# Reshaping a minibinder for Asuc_1390

The starting design was a 91-residue minibinder that laid its second and fifth helices against the YcgL domain-containing protein Asuc_1390, from Actinobacillus succinogenes. All structures and outcomes here are computed, and none has been confirmed by experiment.

Target sequence: MLCAIYKSKKKDGMYLYIEKRDDFSVLPDSLREAFGIPVFVMLFNLVGKKTLINTDNREVMEQIKQNGFYLQMPKKDDWLFTIEKSCDL

Starting binder: NEDEEEEAGFSPLALNMLSMVDDQIALARAEGLPPSEPSAEEEREFERKFQRVAAYLSPRAARKLRRRLRKLPAERYRNIIEFFAFDLENQ

The two are predicted to dock like this:
Amino acid sequence: MLCAIYKSKKKDGMYLYIEKRDDFSVLPDSLREAFGIPVFVMLFNLVGKKTLINTDNREVMEQIKQNGFYLQMPKKDDWLFTIEKSCDL
Amino acid sequence: NEDEEEEAGFSPLALNMLSMVDDQIALARAEGLPPSEPSAEEEREFERKFQRVAAYLSPRAARKLRRRLRKLPAERYRNIIEFFAFDLENQ
Repeated sequence: MLCAIYKSKKKDGMYLYIEKRDDFSVLPDSLREAFGIPVFVMLFNLVGKKTLINTDNREVMEQIKQNGFYLQMPKKDDWLFTIEKSCDL
Repeated sequence: NEDEEEEAGFSPLALNMLSMVDDQIALARAEGLPPSEPSAEEEREFERKFQRVAAYLSPRAARKLRRRLRKLPAERYRNIIEFFAFDLENQ
């Protein structure tokens, strides 16, 4: 499985992984609003020899299969509060 | 086996980063995207982020990573180095 990695222009340290480059239709509206403008970073082969630095390749692949995307969060959790607020309200 | 000799003693982290960058070089070439010259401001921004990553690498590995990254368009290597920096700092 190949994925495309994007950075959030709005939130430093937030990265989005999707299976199809430039196909953001997989994102819930609240996430799309919170993430802002995506900036392309790289393509990454989740089943190759190379490993992600901060997470397990298999975990990312499972999340993409299950939810359509994987979201990498900054250490601070204030973005989680923003998403929860959008979904609940 | 010049690459193996040059990379002897590189950490797994350094080898993995170099390998990821090589894939992006191949992608950029397939898309017809040549290396680009950064503005002075872009170069300063890249260097600031690069030093955050270089702190995790030997001087030899850091020099090789910089050379490889410069084979990409400036926007791409700037975004890639920022990604590496955040990942290393969030481990």

Helix 2 ran past the target's M42, L43 and F44 and a loop carrying K50 and I53. Helix 5 crossed the strands bearing the target's Y15, Y17 and V41, then reached toward its N54 and K75.

Each candidate was made from the baseline, the best design up to that point, and compared with it. Swapped residues always belong to the binder, and the residues they touch belong to the target.

## E31->Y + F86->E

E31 formed a salt bridge with the target's R21, while F86 rested on D12, G13 and Y15. Computed against the baseline, the pair was strongly negative for binding.

Y31 only grazed R21, and E86 held on to Y15 alone. Losing a charge pair and bringing an acid near the target's D12 could both have hurt.

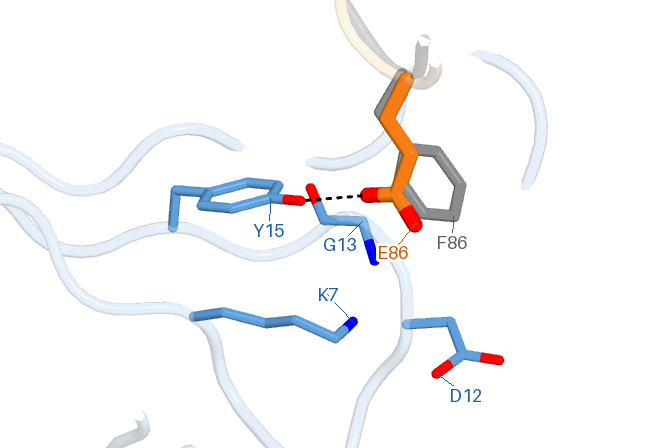
F86->E beside K7, D12, G13 and Y15, with the old side chain gray, the new one orange and the target's residues blue. Here and below, any dashes link polar atoms that lie close in one sampled model; some don't hold up in repeat predictions, and the text doesn't count them.

## N16->Y + Q91->Y

N16 hydrogen-bonded to the target's T51 backbone, and the terminal Q91 touched I53. With both tyrosines swapped in, the design was predicted to be a much weaker binder.

Y16 kept the hydrogen bond and spread over K50, T51 and I53, while Y91 stayed on I53. The binder's F84, however, lost M42 and I53, so the added bulk may have disturbed existing packing.

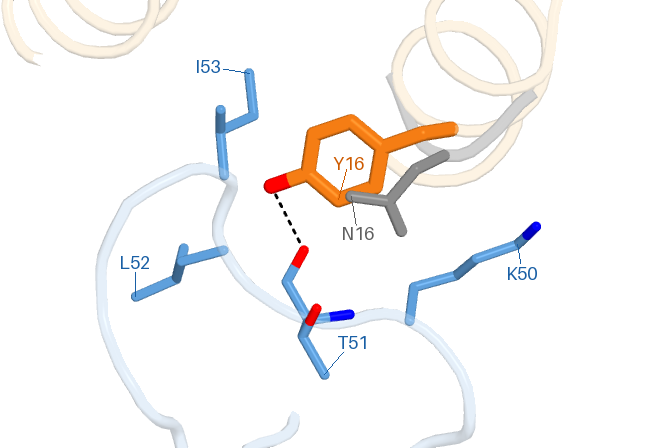
N16->Y with the target's K50, T51, L52 and I53.

## Q24->R + E82->R

Q24 lay against the target's M42 and hydrogen-bonded to the L43 backbone. E82 paired with K7, close to the like-charged D12. When we introduced both arginines, we saw far looser predicted binding.

The binder could no longer be placed reliably. Plausibly, R82 repelled K7, or R24 was too long for its site.

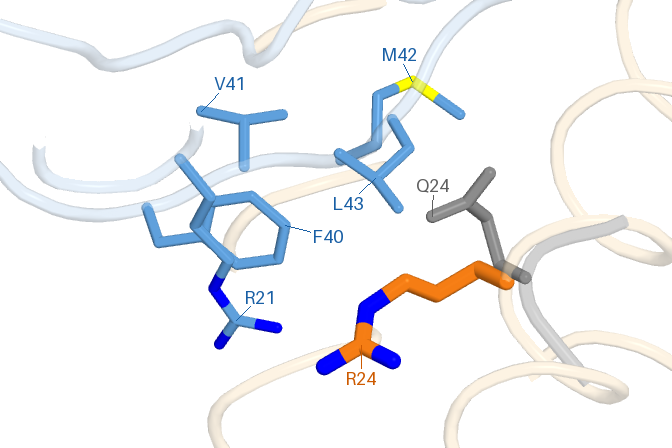
Q24->R near the target's F40, V41, M42 and L43.

## Q24->E + N79->S

This candidate changed Q24, by the target's M42 and L43, along with N79, which touched V41 and hydrogen-bonded to the F40 backbone. The modelled outcome was a greatly destabilized complex.

E24 kept the glutamine's contacts, but S79 lost its hydrogen bond, and the binder's M20 and F83 both left M42. Serine may have been too short, or a charge unwelcome beside the methionine.

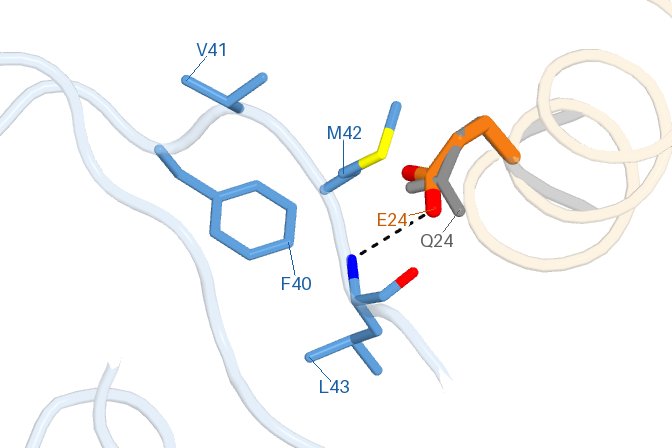
Q24->E by the target's V41, M42 and L43, with the old binder laid onto the new pose.

## Q24->N + D87->Q

Q24 bridged the target's M42 and L43, and D87 sat on I53 and N54 with a hydrogen bond to Q72. The computed effect on binding was essentially flat.

Both replacements preserved those contacts. The binder's N90 gained a backbone hydrogen bond to N54, while its M20 and D23 packed less against K50. Neutral amides apparently could do both jobs.

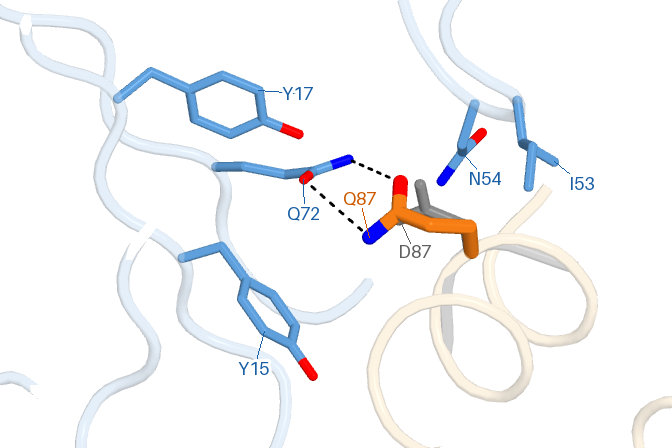
D87->Q with the target's I53, N54 and Q72.

## D87->N + N90->Q

D87 linked the target's I53, N54 and Q72, and N90 leaned on K75. With these swaps, the design was expected to bind much like the baseline.

N87 retained the aspartate's contacts, suggesting that the negative charge was dispensable. Q90 formed hydrogen bonds with K75, with no evident net benefit.

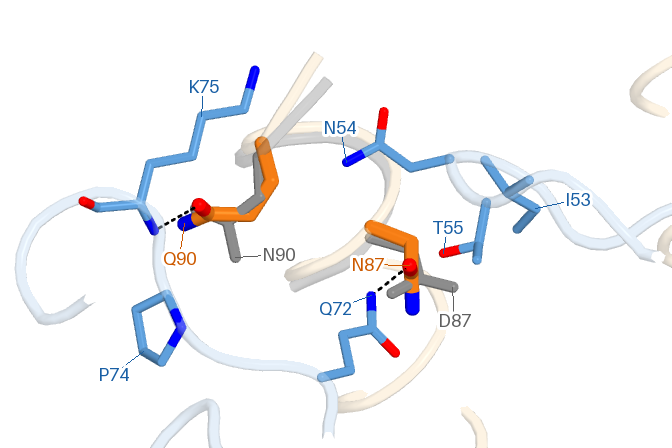
D87->N + N90->Q near the target's N54, Q72 and K75.

## E75->Y + F84->L

The binder's E75 only brushed the target's V39, whereas F84 lay against M42 and I53. Introducing the pair loosened predicted binding.

Neither new residue made lasting contact, and the binder's I80 lost M42. Leucine is hydrophobic too, but probably lacked the ring's reach.

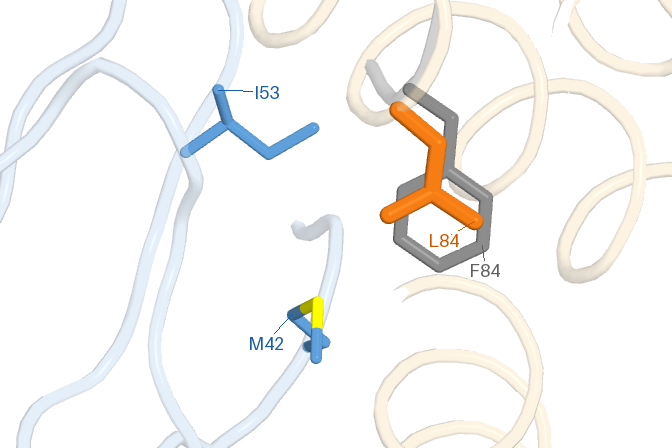
F84->L with the target's M42 and I53.

## R76->S + Q91->L

R76 rested on the target's F40, near the like-charged R21, and Q91 touched I53. Together, the swaps were predicted to destabilize the complex.

L91 added contact with N54 and a backbone hydrogen bond to K75, but S76 fell away from the target. Covering F40 may have been worth more than relieving the repulsion.

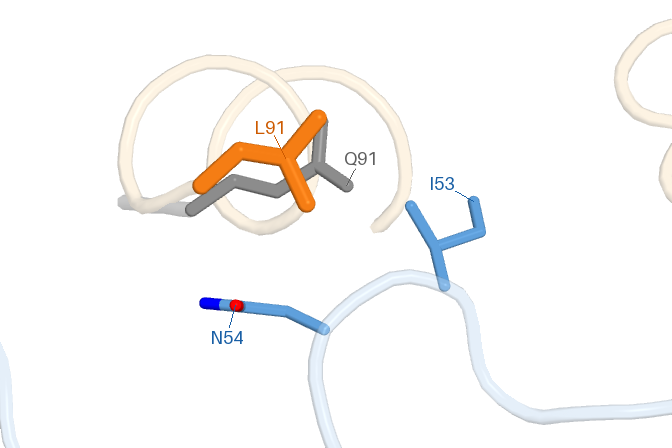
Q91->L beside the target's I53 and N54.

## L27->R + F83->R

L27 covered the target's F40 and L43. F83 nestled among I5, Y15, Y17, V41 and M42. Relative to the baseline, the computed effect on binding was sharply negative.

No trustworthy binding arrangement emerged. Both swaps put charge against largely hydrophobic surfaces, where shedding water would probably be costly.

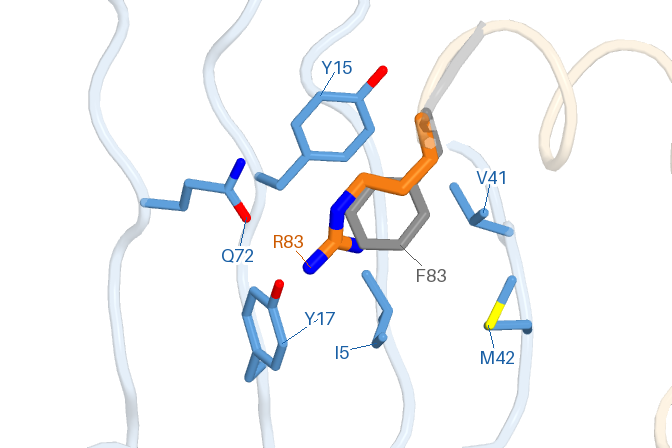
F83->R among the target's I5, Y15, Y17, V41 and M42, with the variant laid onto the earlier design's pose.

## F83->Y + D87->Q

F83 occupied the patch around the target's Y15, Y17 and V41, and D87 hydrogen-bonded to Q72. Swapping in tyrosine and glutamine gave a stronger predicted binder, which became the new baseline.

Y83 kept its ring on I5, Y15, V41 and M42 and added a hydrogen bond to Y17. Q87 preserved the aspartate's contacts, and the binder's N90 again gained a backbone hydrogen bond to N54. Tyrosine's hydroxyl is an appealing explanation, since D87->Q had appeared in a neutral pair, but neither swap was tested alone.

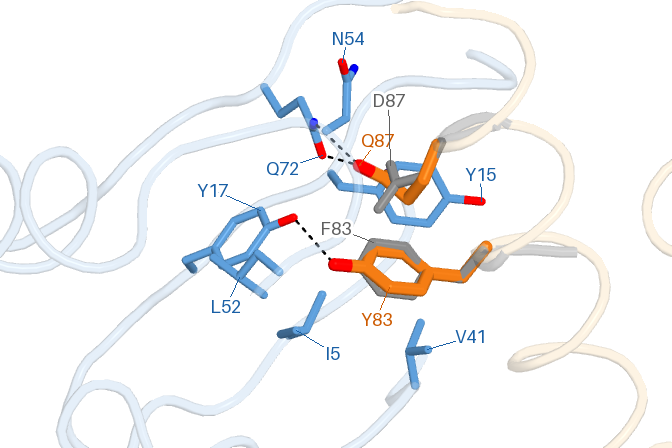
F83->Y + D87->Q with the target's Y15, Y17, V41, N54 and Q72.

## F86->H + N90->Q

F86 lay over the target's D12, G13 and Y15, while N90 engaged N54 and K75. When we introduced these swaps, modelled binding held about steady against the new baseline.

H86 stayed on G13 and Y15 and hydrogen-bonded to the latter. Q90 traded its partners for P74 and the G13 backbone. Histidine's flat ring seemed a workable substitute for phenylalanine's.

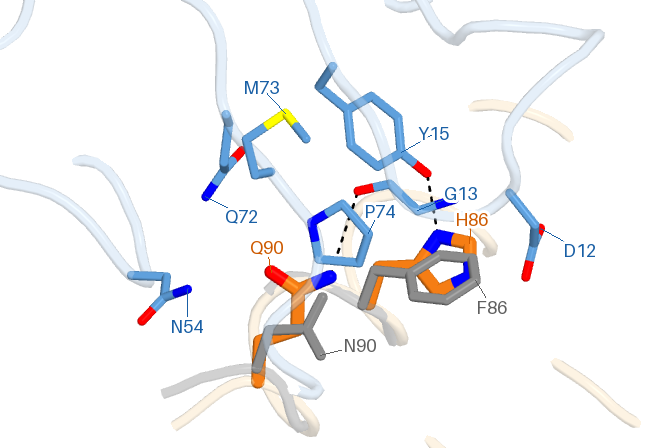
F86->H + N90->Q near the target's G13, Y15, N54 and P74.

## D23->Q + F86->D

D23 made a salt bridge with the target's K50, and F86 covered D12, G13 and Y15. The predicted outcome was a less stable complex.

Q23 gave up the salt bridge, and the binder's S19 lost its hydrogen bond to K50. D86 hydrogen-bonded to Y15 but sat near the acidic D12. As with E31->Y + F86->E, a lost charge pair and an ill-placed acid were both possible causes.

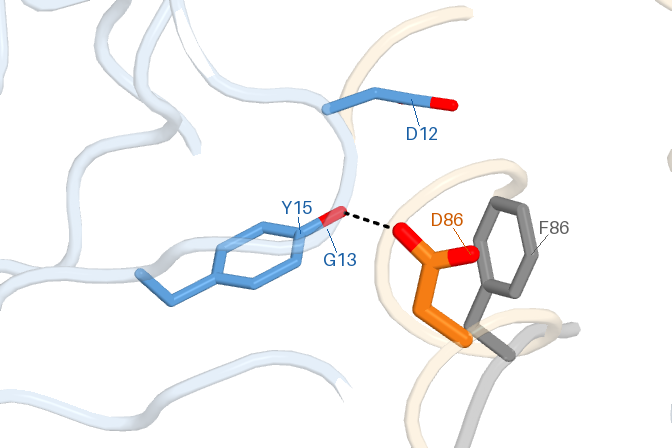
F86->D with the target's D12, G13 and Y15.

## F84->T + L88->V

F84 spanned the target's M42 and I53, and L88 also touched I53. The computed comparison came out negative for binding.

V88 still reached I53, but T84 scarcely did, and contact with M42 disappeared for both it and the binder's M20. Shorter side chains likely left this hydrophobic surface underfilled.

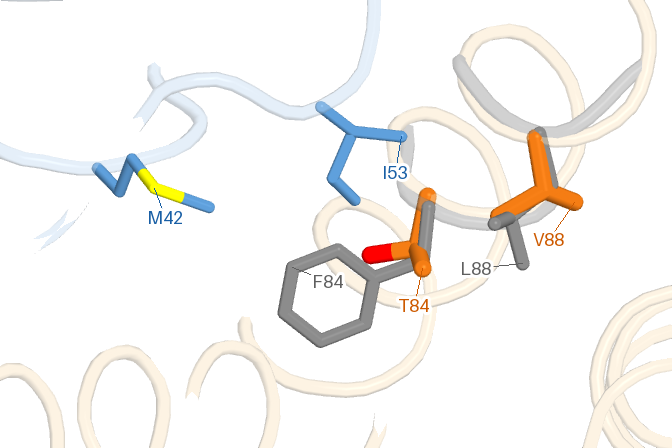
F84->T + L88->V beside the target's M42 and I53.

## Q24->I + F84->A

Both Q24 and F84 touched the target's M42, with Q24 also bonding to the L43 backbone and F84 reaching I53. With the pair swapped in, the binder was predicted to be far weaker.

I24 stayed on M42, but its side chain could not hydrogen-bond. A84 hardly reached I53, and the binder's I80 lost V41 and M42. Removing a polar anchor and a ring together probably loosened the surrounding fit.

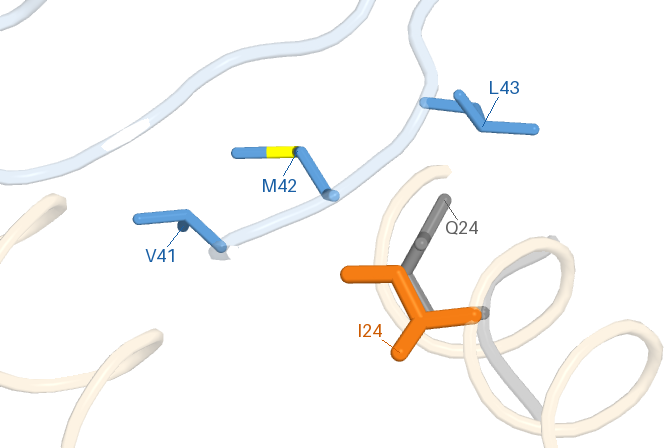
Q24->I with the target's V41, M42 and L43.

## E89->A + N90->Q

E89 had no consistent partner, while N90 touched the target's K75 and bonded to N54 through its backbone. Introducing these swaps left predicted binding roughly level.

A89 remained uninvolved, and Q90 kept only K75. The link to N54 apparently mattered little.

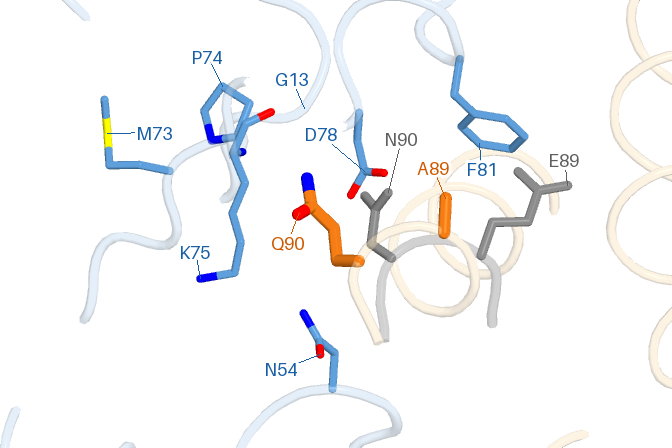
E89->A + N90->Q near the target's N54, P74 and K75.

## Q24->Y + Y83->A

Q24 held the target's M42 and L43. Y83 filled the patch around I5, Y15 and V41 and hydrogen-bonded to Y17. The modelled outcome was severe destabilization of the complex.

No dependable placement was found for the binder. Alanine would leave the aromatic site empty, and tyrosine might crowd position 24, so either could have been responsible.

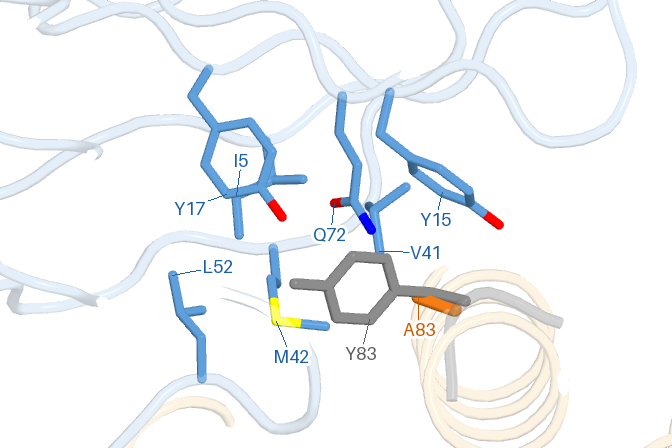
Y83->A among the target's I5, Y15, Y17, V41 and M42.

## S19->V + R76->L

S19 touched and hydrogen-bonded to the target's K50, and R76 lay on F40 near R21. Computed against the baseline, the pair was unfavorable for binding.

V19 kept the contact without the hydrogen bond. L76 still met F40, but the binder's L27 no longer did. Branched valine may have fitted the helix poorly, or leucine may have disturbed the packing around F40.

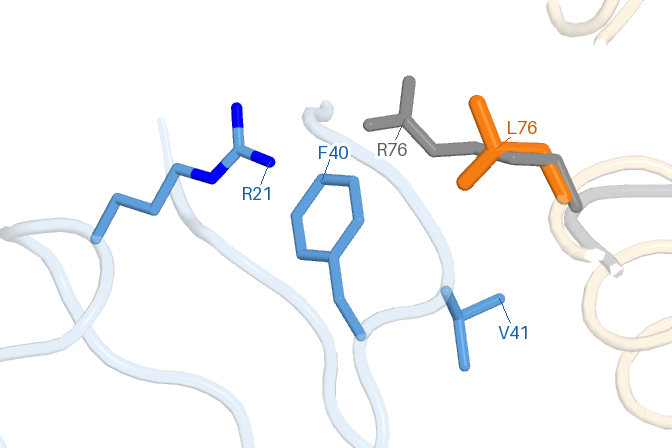
R76->L with the target's R21, F40 and V41.

## S19->G + S36->T

S19 hydrogen-bonded to the target's K50, while S36 sat in a binder loop with no regular target contact. Swapping in both produced a stronger predicted binder, and it became the baseline.

G19 hardly touched K50, and T36 stayed clear of the target. The contacts do not explain the gain, though it suggests that serine's hydrogen bond was expendable.

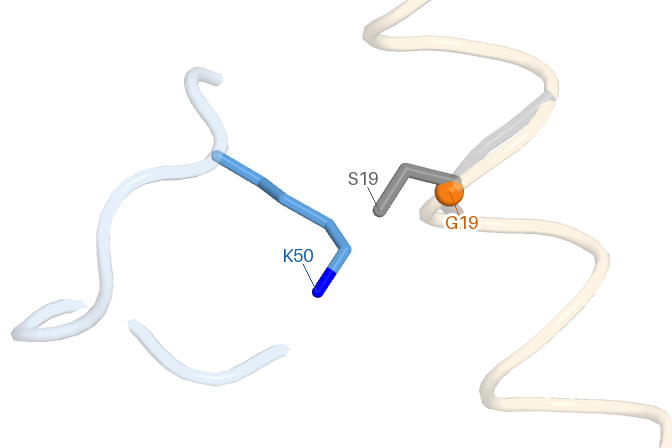
S19->G beside the target's K50.

## The best design

The best design carried S19->G + S36->T + F83->Y + D87->Q. It was predicted to bind far better than the starting design, with a confidently modelled interface.

Final sequence: NEDEEEEAGFSPLALNMLGMVDDQIALARAEGLPPTEPSAEEEREFERKFQRVAAYLSPRAARKLRRRLRKLPAERYRNIIEYFAFQLENQ

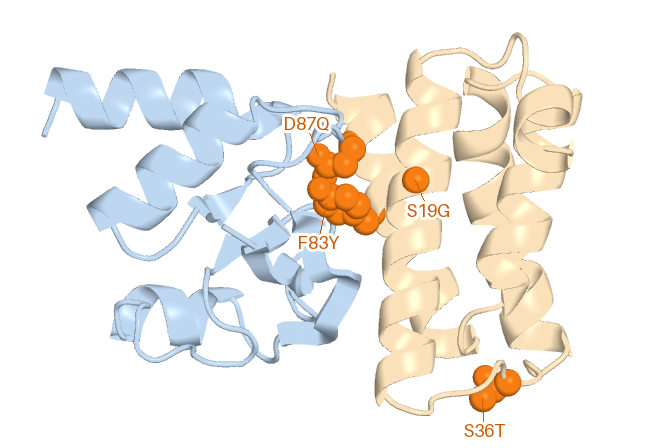
The whole final complex, with the target pale blue, the binder pale orange and the side chains that differ from the start as orange spheres.

## What this target wants

Every swap came with a partner, so preferences at single positions remain inferences. The predictions favor an aromatic core on helix 5. Binder position 83 suited tyrosine, whose ring covered the target's I5, Y15, V41 and M42 while its hydroxyl reached Y17. Position 84 suited phenylalanine across M42 and I53, and every candidate with a smaller residue there fared worse. Position 86 accepted phenylalanine or histidine against Y15. The binder's M20, L27 and I80 supplied hydrophobic packing around this core.

The predictions also favor neutral amides near the target's backbone: glutamine or asparagine at binder position 24 for L43, and asparagine at 79 for F40. The salt bridges from the binder's D23, E31 and E82 to the target's K50, R21 and K7 look worth keeping, as does the binder's R76 on F40. Position 87 accepted aspartate, asparagine or glutamine facing Q72, positions 89 and 90 tolerated the changes tried, and position 19 could do without a side chain.

The predictions argue against shrinking the core rings, putting charge on the hydrophobic patches, placing acids near the target's D12, and using bulky, charged or nonpolar side chains at binder position 24.